# Antibody recognition of a pyruvate dehydrogenase acetyltransferase

The target was the dihydrolipoyllysine-residue acetyltransferase component of the pyruvate dehydrogenase complex from Betaproteobacteria.

Target sequence, possibly a single domain (residues unprefixed): MMSEIVEVKLPKTPPCWDTCGNCATDELTVAEVLVSPGQEVKHGDALMVLETNKVGLEIPSPESGTVLEVLVQDGDLLDPEQVIVRIEVQ

Starting antibody Fv (heavy chain H:, light chain L:, each numbered sequentially): VH: EVQLQQSGAELVKPGASVKLSCTASGFIFIQLHIHWVKQRPEKGLEWIGRILIFYDQTKYDPKFQDKATITADTSSNTAYLQLSSLTSEDTAVYYCAGQYKPNILYWGQGTTLTVSS VL: DIQMTQSPASLSASVGETVTITCRASGNIDNDLAWYQQKQGKSPQLLVYNADNLADGVPSRFSGSGSGTQYSLKINSLQPEDFGSYYCQHYDISPWTFGGGTKLEIK

Backbone model:
Amino acid sequence: MMSEIVEVKLPKTPPCWDTCGNCATDELTVAEVLVSPGQEVKHGDALMVLETNKVGLEIPSPESGTVLEVLVQDGDLLDPEQVIVRIEVQ
Amino acid sequence: EVQLQQSGAELVKPGASVKLSCTASGFIFIQLHIHWVKQRPEKGLEWIGRILIFYDQTKYDPKFQDKATITADTSSNTAYLQLSSLTSEDTAVYYCAGQYKPNILYWGQGTTLTVSS
Amino acid sequence: DIQMTQSPASLSASVGETVTITCRASGNIDNDLAWYQQKQGKSPQLLVYNADNLADGVPSRFSGSGSGTQYSLKINSLQPEDFGSYYCQHYDISPWTFGGGTKLEIK
């Protein structure tokens, strides 16, 4: 049994960020961080809400595990491939 | 309301490949996780794998690792299951299921695949 | 990989009876367990999630229970529409395996 640290990253190229297939390269900012270090999360739990100039998007956890680090805070401007959370997966 | 519409029945020959589709509506596609499930006649359900659309990340049951490829196209709100090197063991109904949050799963109507000479 | 052992494989019962179906996981799944109903020719439908939470629209005669490695689905006062197949599934660690299913038939 080995634990693993998973880095939660933003995609390299933005997917279509909702509604009408709008794939604009809008700036992404953190609207709200929803988790803290030490917190248990399940696959699919919202880690944070990101905001474009049009919509808020919940960012789901890719794994179940324990949040080790939260590398961003409310209001931060985010870049592609930026690591935003580290999760320990058993 | 969340709806998953799957492609129609397929009849294919052994050795071929097939690509089944699952189109989602009623929600933000990139926040959905799509699972694929196999059900052979008079058999139970078998989980094939899933795609986390936001991350474009897949996981598979090891039994299907060399058989199945799961992809998604966010511009068309469609997920795909490609099955390769088809044999009679691949004859089954294939379901897509959309996961919204960790505890909710919506099912498509299923696609019947028949592999026959 | 966590294996799910579901029992019984088949069950005959009369309308009005109470039945219980069980699933045993080969390792702790921390209540990450769902129950599905599948009527013949139809897609599965979620009944219970997180071991004991009823999905929206599911009649209260259904209940789930259990923890750790032992889980049960109970159907009180069976109705004609309850006959069909039932599956448990865990969603803890990948792969998310199903139990072998229980076919519930009218006696």
């Amino acid at each position: 049994m080995m634990s693993e640290i998973v880095e939660v990253k933003l995609p390299k190229t933005p997917p279509c960020w909702d509604t009408c297939g709008n794939c604009a390269t809008d700036e992404l900012t953190v609207a709200e961080v929803l988790v803290s270090p030490g917190q248990e999360v399940k696959h699919g739990d919202a880690l944070m809400v990101l905001e474009t100039n049009k919509v808020g998007l919940e960012i789901p956890s890719p794994e179940s595990g324990t949040v080790l680090e939260v590398l961003v805070q409310d209001g931060d401007l985010l870049d592609p491939e930026q690591v935003i959370v580290r999760i320990e997966v058993q | 309301e969340v709806q998953l519409q799957q492609s129609g029945a397929e009849l294919v020959k052994p050795g071929a490949s097939v690509k089944l589709s699952c189109t989602a509506s009623g929600f933000i596609f990139i926040q959905l996780h799509i699972h694929w499930v196999k059900q052979r006649p008079e058999k139970g359900l078998e989980w094939i794998g899933r795609i986390l659309i936001f991350y474009d990340q897949t996981k598979y049951d090891p039994k299907f690792q060399d058989k199945a490829t799961i992809t998604a196209d966010t511009s068309s709100n469609t997920a795909y299951l490609q099955l390769s090197s088809l044999t009679s063991e691949d004859t089954a109904v294939y379901y897509c299921a959309g996961q919204y949050k960790p505890n909710i799963l919506y099912w498509g109507q299923g696609t019947t695949l028949t592999v026959s000479s | 990989d966590i294996q799910m052992t579901q029992s019984p494989a088949s069950l005959s019962a009369s309308v009005g009876e109470t039945v219980t179906i069980t699933c045993r996981a080969s390792g702790n799944i921390d209540n990450d367990l769902a129950w599905y109903q599948q009527k013949q020719g139809k897609s599965p439908q979620l009944l219970v999630y997180n071991a004991d939470n009823l999905a929206d629209g599911v009649p209260s005669r259904f209940s789930g229970s259990g923890s750790g490695t032992q889980y049960s689905l109970k159907i009180n006062s069976l109705q004609p529409e309850d006959f069909g197949s039932y599956y448990c599934q865990h969603y803890d660690i990948s792969p998310w395996t199903f139990g072998g299913g229980t076919k519930l038939e009218i006696k």

All structures and outcomes were computed, and none was confirmed by experiment.

## Step 1. H:I30T

The change H:I30T brought a decline in predicted binding. In the starting design, which served as the first template, H:Ile30 of CDR-H1 rested against the target's Pro15 and Trp17. The variant could not be placed reliably, but threonine, being smaller and more polar, probably covered those rings less well.

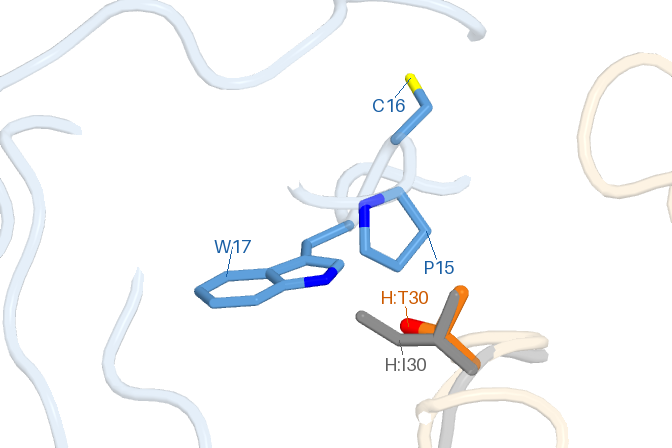
H:I30T, with the old side chain gray, the new one orange, and target residues Pro15, Cys16 and Trp17 blue. Throughout, dashed lines are the polar contacts of just the one model drawn; the text follows the consensus of the predictions, so the two can differ.

## Step 2. L:D32M

Set against the template, L:D32M was about equal in predicted binding and was not kept. L:Asp32 of CDR-L1 had formed a salt bridge with Lys42. Methionine gave up the charge but still lay against the lysine, while H:Thr74 gained contact with Pro15. Packing may have offset the lost ion pair.

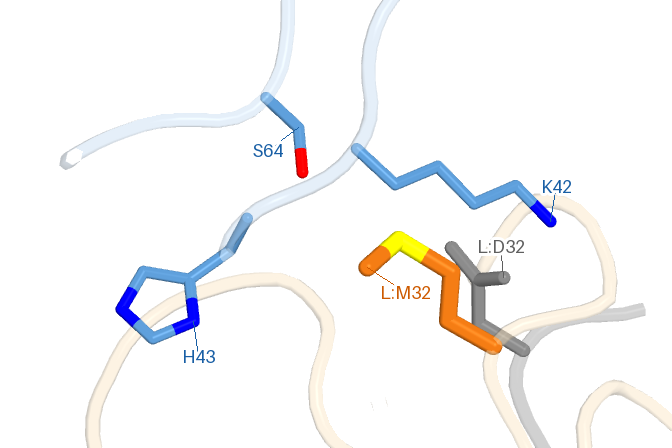
L:D32M beside target Lys42, His43 and Ser64.

## Step 3. H:I30R

Predicted binding worsened with H:I30R. No dependable complex emerged, but a long, charged side chain was presumably a poor substitute for isoleucine against the largely nonpolar Pro15 and Trp17.

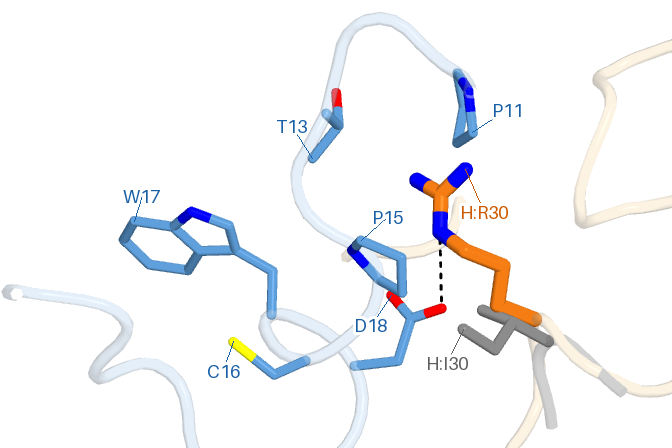
H:I30R near target Pro15, Trp17 and Asp18.

## Step 4. H:I28R and H:I30F

In a word, the prediction for H:I28R with H:I30F was worse. H:Ile28 had only grazed Asp18. Arginine could in principle pair with that acid, and phenylalanine with Trp17, but the binding geometry was too uncertain to support either idea or to assign blame.

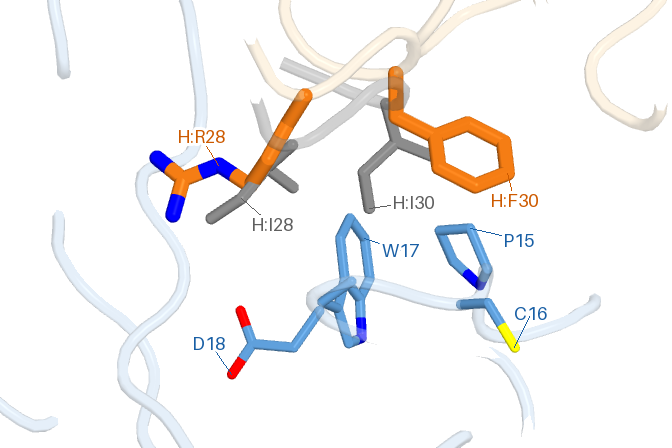
H:I28R and H:I30F near target Pro15, Trp17 and Asp18.

## Step 5. H:I28H and H:P102N

The changes H:I28H and H:P102N led to a decline in computed binding. Both original residues made only glancing contact, H:Ile28 with Asp18 and H:Pro102 of CDR-H3 with His43, Gly44 and Asp45. With no trustworthy placement of the variant, the contacts left the decline unexplained.

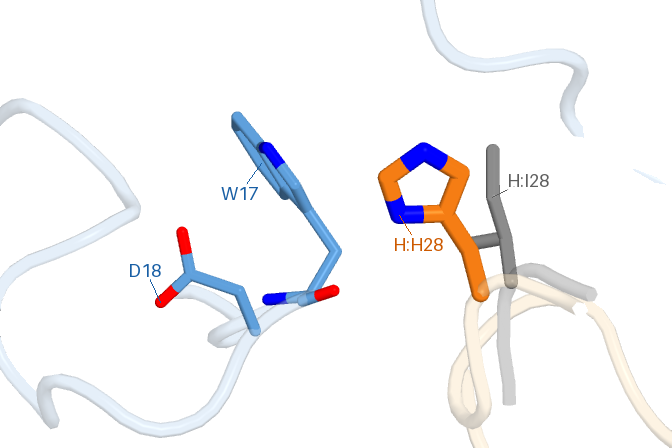
H:I28H near target Trp17 and Asp18.

## Step 6. H:Y55F

The H:Y55F variant was indistinguishable from the template in predicted binding, and tyrosine stayed. H:Tyr55 of CDR-H2 had lain against Val8, Pro60 and Pro62 and hydrogen-bonded to the Pro60 backbone. Phenylalanine lost that bond but also reached Lys9 and Ile59, which perhaps compensated. Nearby, H:Leu52 parted from His43.

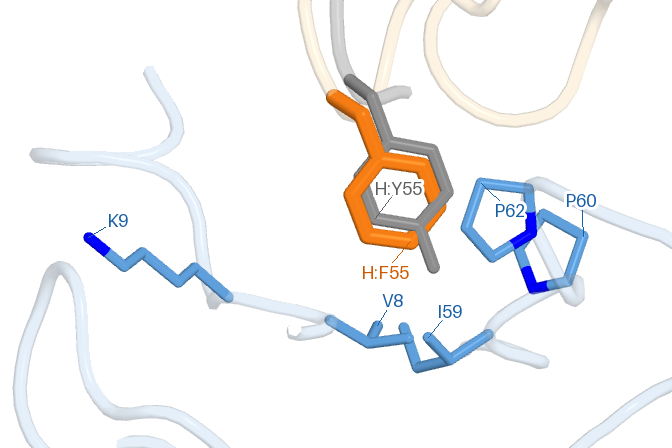
H:Y55F among target Val8, Lys9, Ile59, Pro60 and Pro62.

## Step 7. H:Q31L

Modelled binding worsened with H:Q31L. H:Gln31 of CDR-H1 had hydrogen-bonded to the backbone of Glu58, in a target strand. A leucine side chain cannot do so, a plausible cause, although the variant's own binding geometry remained unresolved.

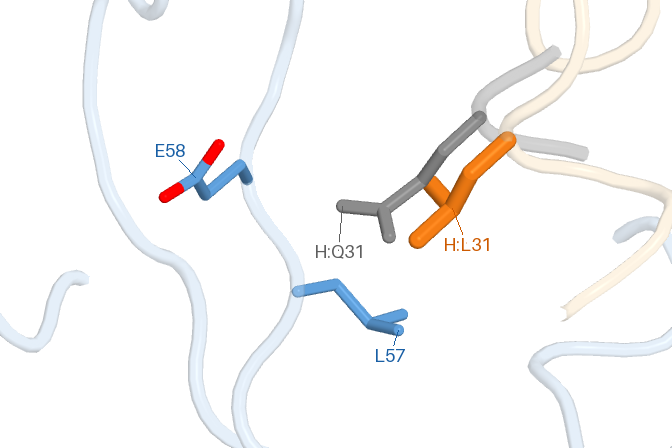
H:Q31L, overlaid on the earlier design's pose, beside target Leu57 and Glu58.

## Step 8. L:Y91I

The predicted verdict on L:Y91I was far better, and the variant became the template. Neither residue at this CDR-L3 position touched the target consistently, so the effect was probably indirect. L:Asp92 now met His43 and hydrogen-bonded to Ser64, and H:Lys101 met Gly44, while H:His33, H:Arg50 and H:Leu52 lost interactions with His43. Removing the bulky ring may have let the antibody settle differently around this target loop.

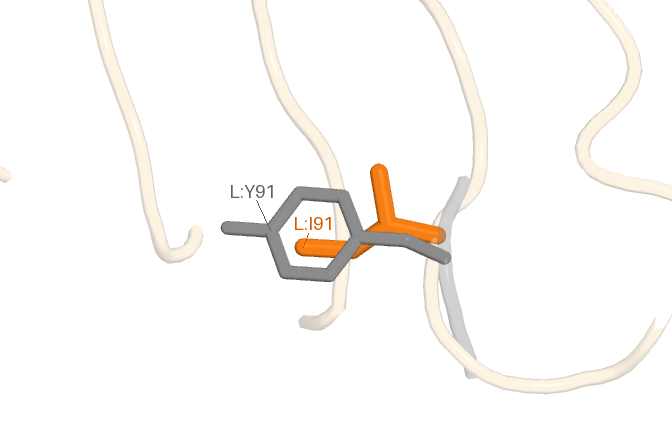
L:Y91I, with no target residue close enough to be drawn.

## Step 9. H:H33E and H:L52F

The changes H:H33E and H:L52F gave an improvement in predicted binding, and both were carried forward. H:His33 had touched Pro60, whereas glutamate lay against His43 and hydrogen-bonded to it. H:Leu52 had reached only Pro62, whereas phenylalanine spanned His43, Pro60 and Pro62.

A carboxylate suits a histidine's ring NH, and an aromatic face suits proline, so either change could have helped. The gain came despite the loss of links from H:Lys59 to Glu63, H:Gln99 to His43 and H:Lys101 to Gly44.

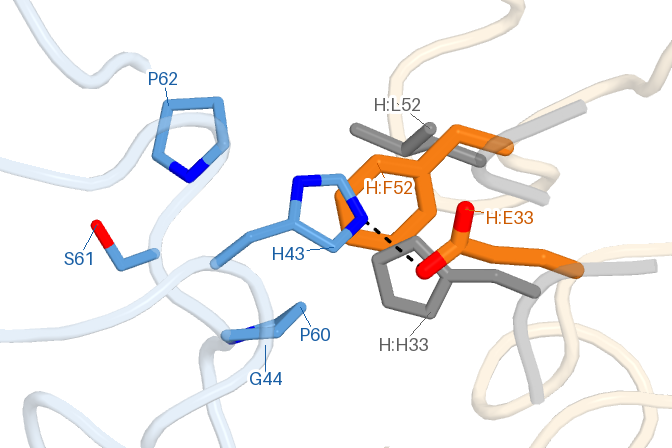
H:H33E and H:L52F beside target His43, Pro60 and Pro62.

## Step 10. H:K101R

Compared with the template, H:K101R showed much the same computed binding and was not adopted. Arginine preserved this CDR-H3 lysine's salt bridge with Glu58, added contact with Gly44 and Asp45, and hydrogen-bonded to the Gly44 backbone. The extra contacts brought no evident benefit.

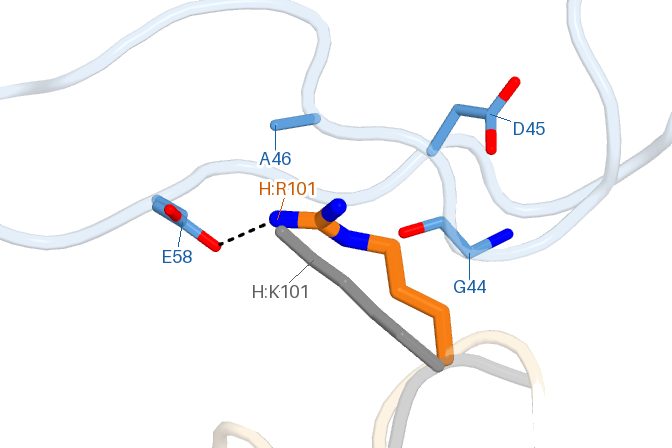
H:K101R near target Gly44, Asp45 and Glu58.

## Step 11. H:F52N

Predicted binding worsened sharply with H:F52N. Where phenylalanine had covered His43, Pro60 and Pro62, the small, polar asparagine merely brushed Pro60, and H:Phe54 lost its hold on that proline. New contacts elsewhere, including a restored salt bridge from H:Lys59 to Glu63, did not compensate. Nonpolar bulk at H:52 therefore appeared important.

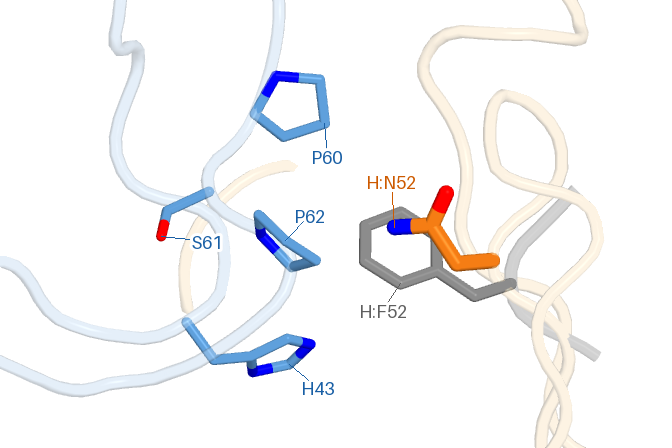
H:F52N beside target His43, Pro60 and Pro62.

## Step 12. H:Y55F

On the current template, the prediction for H:Y55F was far worse. The hydrogen bond to the Pro60 backbone disappeared as in step 6, but this time the ring also left Pro60 and Pro62, touching only Val8 and Ile59. H:Phe54 lost Pro60 too. After the intervening changes, including the larger neighbour H:Phe52, the hydroxyl may have been needed to keep the loop seated.

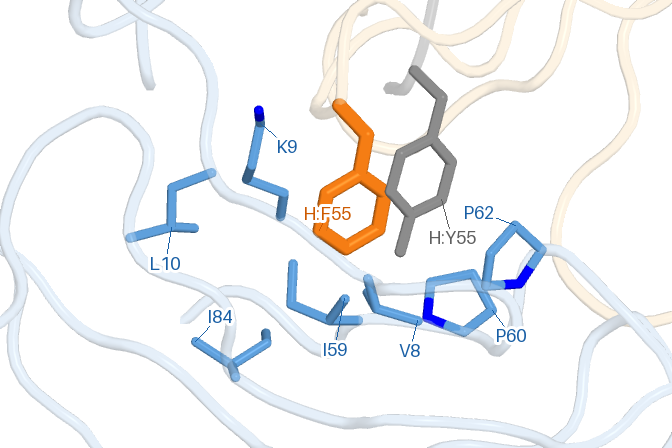
H:Y55F among target Val8, Ile59, Pro60 and Pro62.

## Step 13. H:P102Q

The change H:P102Q produced an improvement in modelled binding and entered the template. Proline had made no lasting contact. Glutamine lay along Lys42 and hydrogen-bonded to Asp45 and the His43 backbone, its reach and amide group apparently suiting this polar loop. L:Asp32 regained its salt bridge with Lys42, which had lapsed, while H:Lys101 lost its own with Glu58.

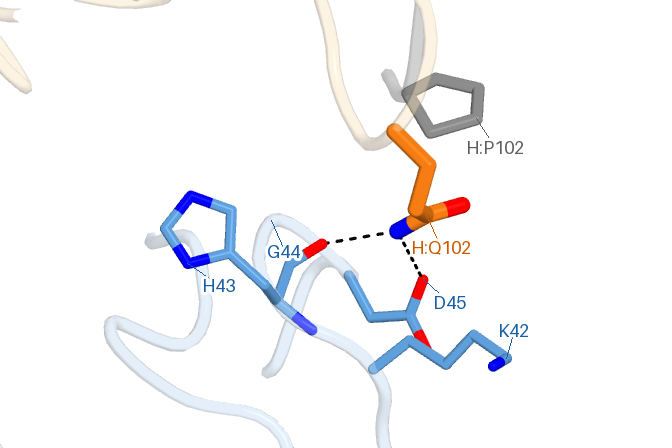
H:P102Q beside target Lys42, His43, Gly44 and Asp45.

## Step 14. H:F54H

Against the new template, H:F54H was inferior in predicted binding. H:Phe54 of CDR-H2 had nestled among Pro11, Leu57, Ile59 and Pro60. Histidine retained only Pro60, and the salt bridge from L:Asp32 to Lys42 was lost. The smaller, more polar ring seemed ill suited to this hydrophobic patch.

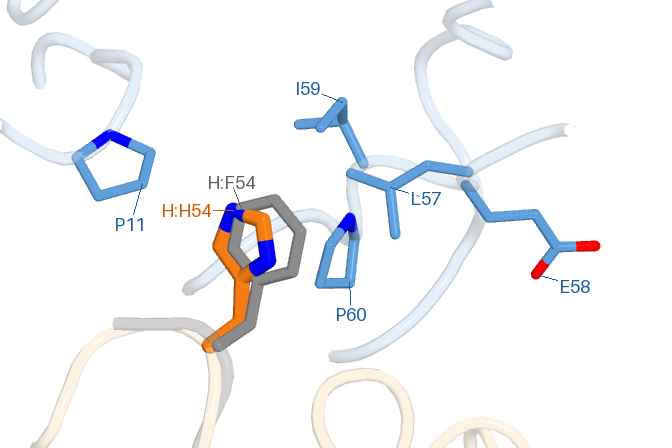
H:F54H among target Pro11, Leu57, Ile59 and Pro60.

## Step 15. H:E33S and H:Y100R

With H:E33S and H:Y100R, computed binding worsened greatly. H:Glu33 had hydrogen-bonded to His43, and H:Tyr100 of CDR-H3 to Glu58. Neither replacement engaged the target steadily: serine was probably too short, and arginine did not pair with Glu58 despite its charge. Polar contacts regained by H:Gln99, H:Lys101 and L:Asp92 were not enough, and the cost could not be divided between the changes.

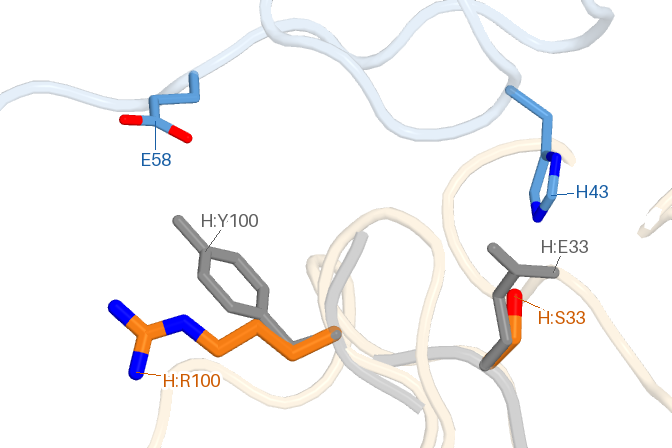
H:E33S and H:Y100R with target His43 and Glu58.

## Step 16. H:I30H and L:D32S

Taken together, H:I30H and L:D32S were predicted to be worse. Histidine kept isoleucine's contacts with Pro15, Trp17 and Leu57 and added a hydrogen bond to Trp17. Serine, however, gave up the salt bridge with Lys42, and H:Gln31 slipped off Leu57. Either the polar ring or the shortened reach toward Lys42 could have been responsible, although step 2 suggested that the charge at L:32 had once been dispensable.

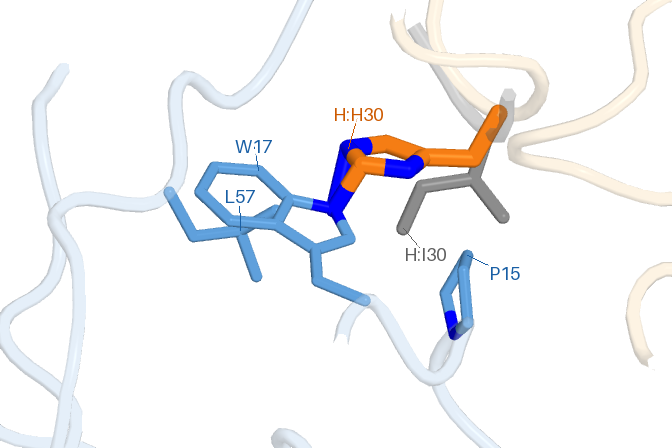
H:I30H beside target Pro15, Trp17 and Leu57.

## Step 17. H:K101Y and H:Q102A

The changes H:K101Y and H:Q102A caused a steep decline in predicted binding. Tyrosine lost lysine's contact with Gly44 and only skimmed Glu58, while alanine kept none of glutamine's interactions with Lys42, His43 and Asp45. H:Phe54 also left Pro60, and H:Tyr100 lost its bond to Glu58. Given step 13, removing the amide probably contributed, though tyrosine may have added to the damage.

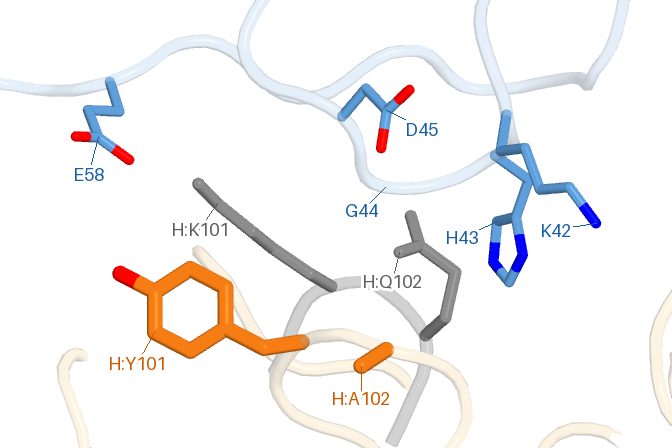
H:K101Y and H:Q102A near target Lys42, His43, Gly44, Asp45 and Glu58.

## Step 18. H:F54W and H:Y55M

The variant with H:F54W and H:Y55M was inferior to the template in modelled binding. Tryptophan left Pro60, extended to Leu10, Trp17 and Leu50, and hydrogen-bonded to the Lys9 backbone. Methionine kept only Val8 of tyrosine's partners. The antibody shifted, breaking links from H:Ile30 to Leu57, H:Phe52 to His43 and H:Tyr100 to Glu58. The larger ring, the missing tyrosine or both may have displaced it.

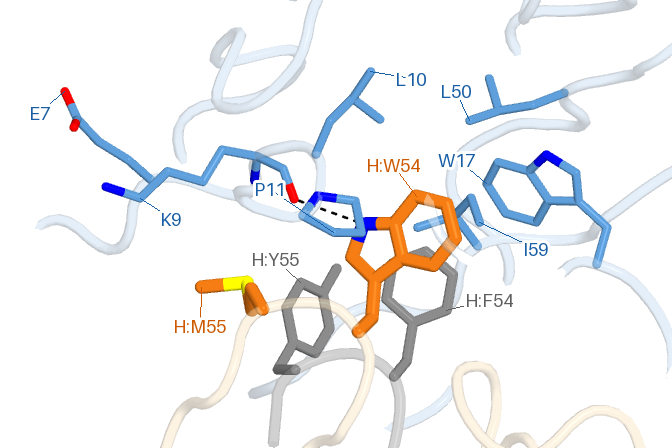
H:F54W and H:Y55M near target Lys9, Leu10, Pro11, Trp17, Leu50 and Ile59.

## The final design and the target's preferences

The best design was the template from step 13, carrying L:Y91I, H:H33E, H:L52F and H:P102Q. It was predicted to bind far better than the starting antibody, with a confidently modelled interface.

Final sequence: VH: EVQLQQSGAELVKPGASVKLSCTASGFIFIQLEIHWVKQRPEKGLEWIGRIFIFYDQTKYDPKFQDKATITADTSSNTAYLQLSSLTSEDTAVYYCAGQYKQNILYWGQGTTLTVSS VL: DIQMTQSPASLSASVGETVTITCRASGNIDNDLAWYQQKQGKSPQLLVYNADNLADGVPSRFSGSGSGTQYSLKINSLQPEDFGSYYCQHIDISPWTFGGGTKLEIK

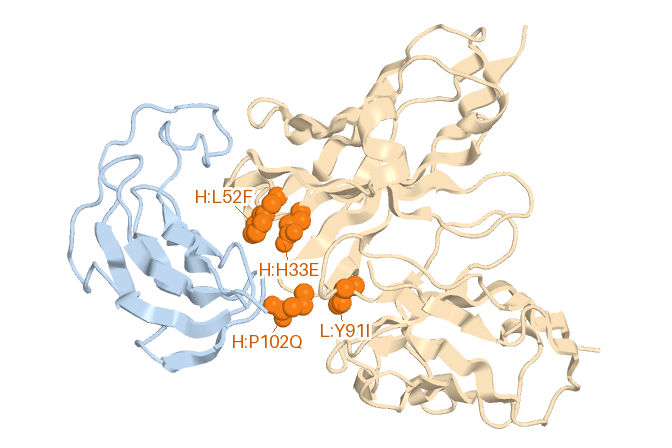
The final complex, with the target pale blue, the binder pale orange, and side chains that differ from the start as orange spheres.

On the target's nonpolar surface, the predictions favored isoleucine at H:30 against Pro15, Trp17 and Leu57, and aromatic rings in CDR-H2. These were phenylalanine at H:52 across His43, Pro60 and Pro62, phenylalanine at H:54 against Pro11, Leu57 and Ile59, and tyrosine at H:55, bonded to the Pro60 backbone.

For the loop from Lys42 to Asp45, they favored hydrogen-bonding side chains with enough reach: glutamine at H:102 and glutamate at H:33, though the latter was never tested alone. H:Gln31 and H:Tyr100 held Glu58, and salt bridges joined L:Asp32 to Lys42 and H:Lys59 to Glu63 in the final model. Away from direct contact, isoleucine was strongly preferred to tyrosine at L:91.

The predictions argued against polar replacements at H:30, H:52 and H:54, against leucine at H:31, and against removing the H:Tyr55 hydroxyl once its surroundings had changed. They also gave no reason to pursue extra contacts at the expense of those already holding Pro60 and the His43 loop.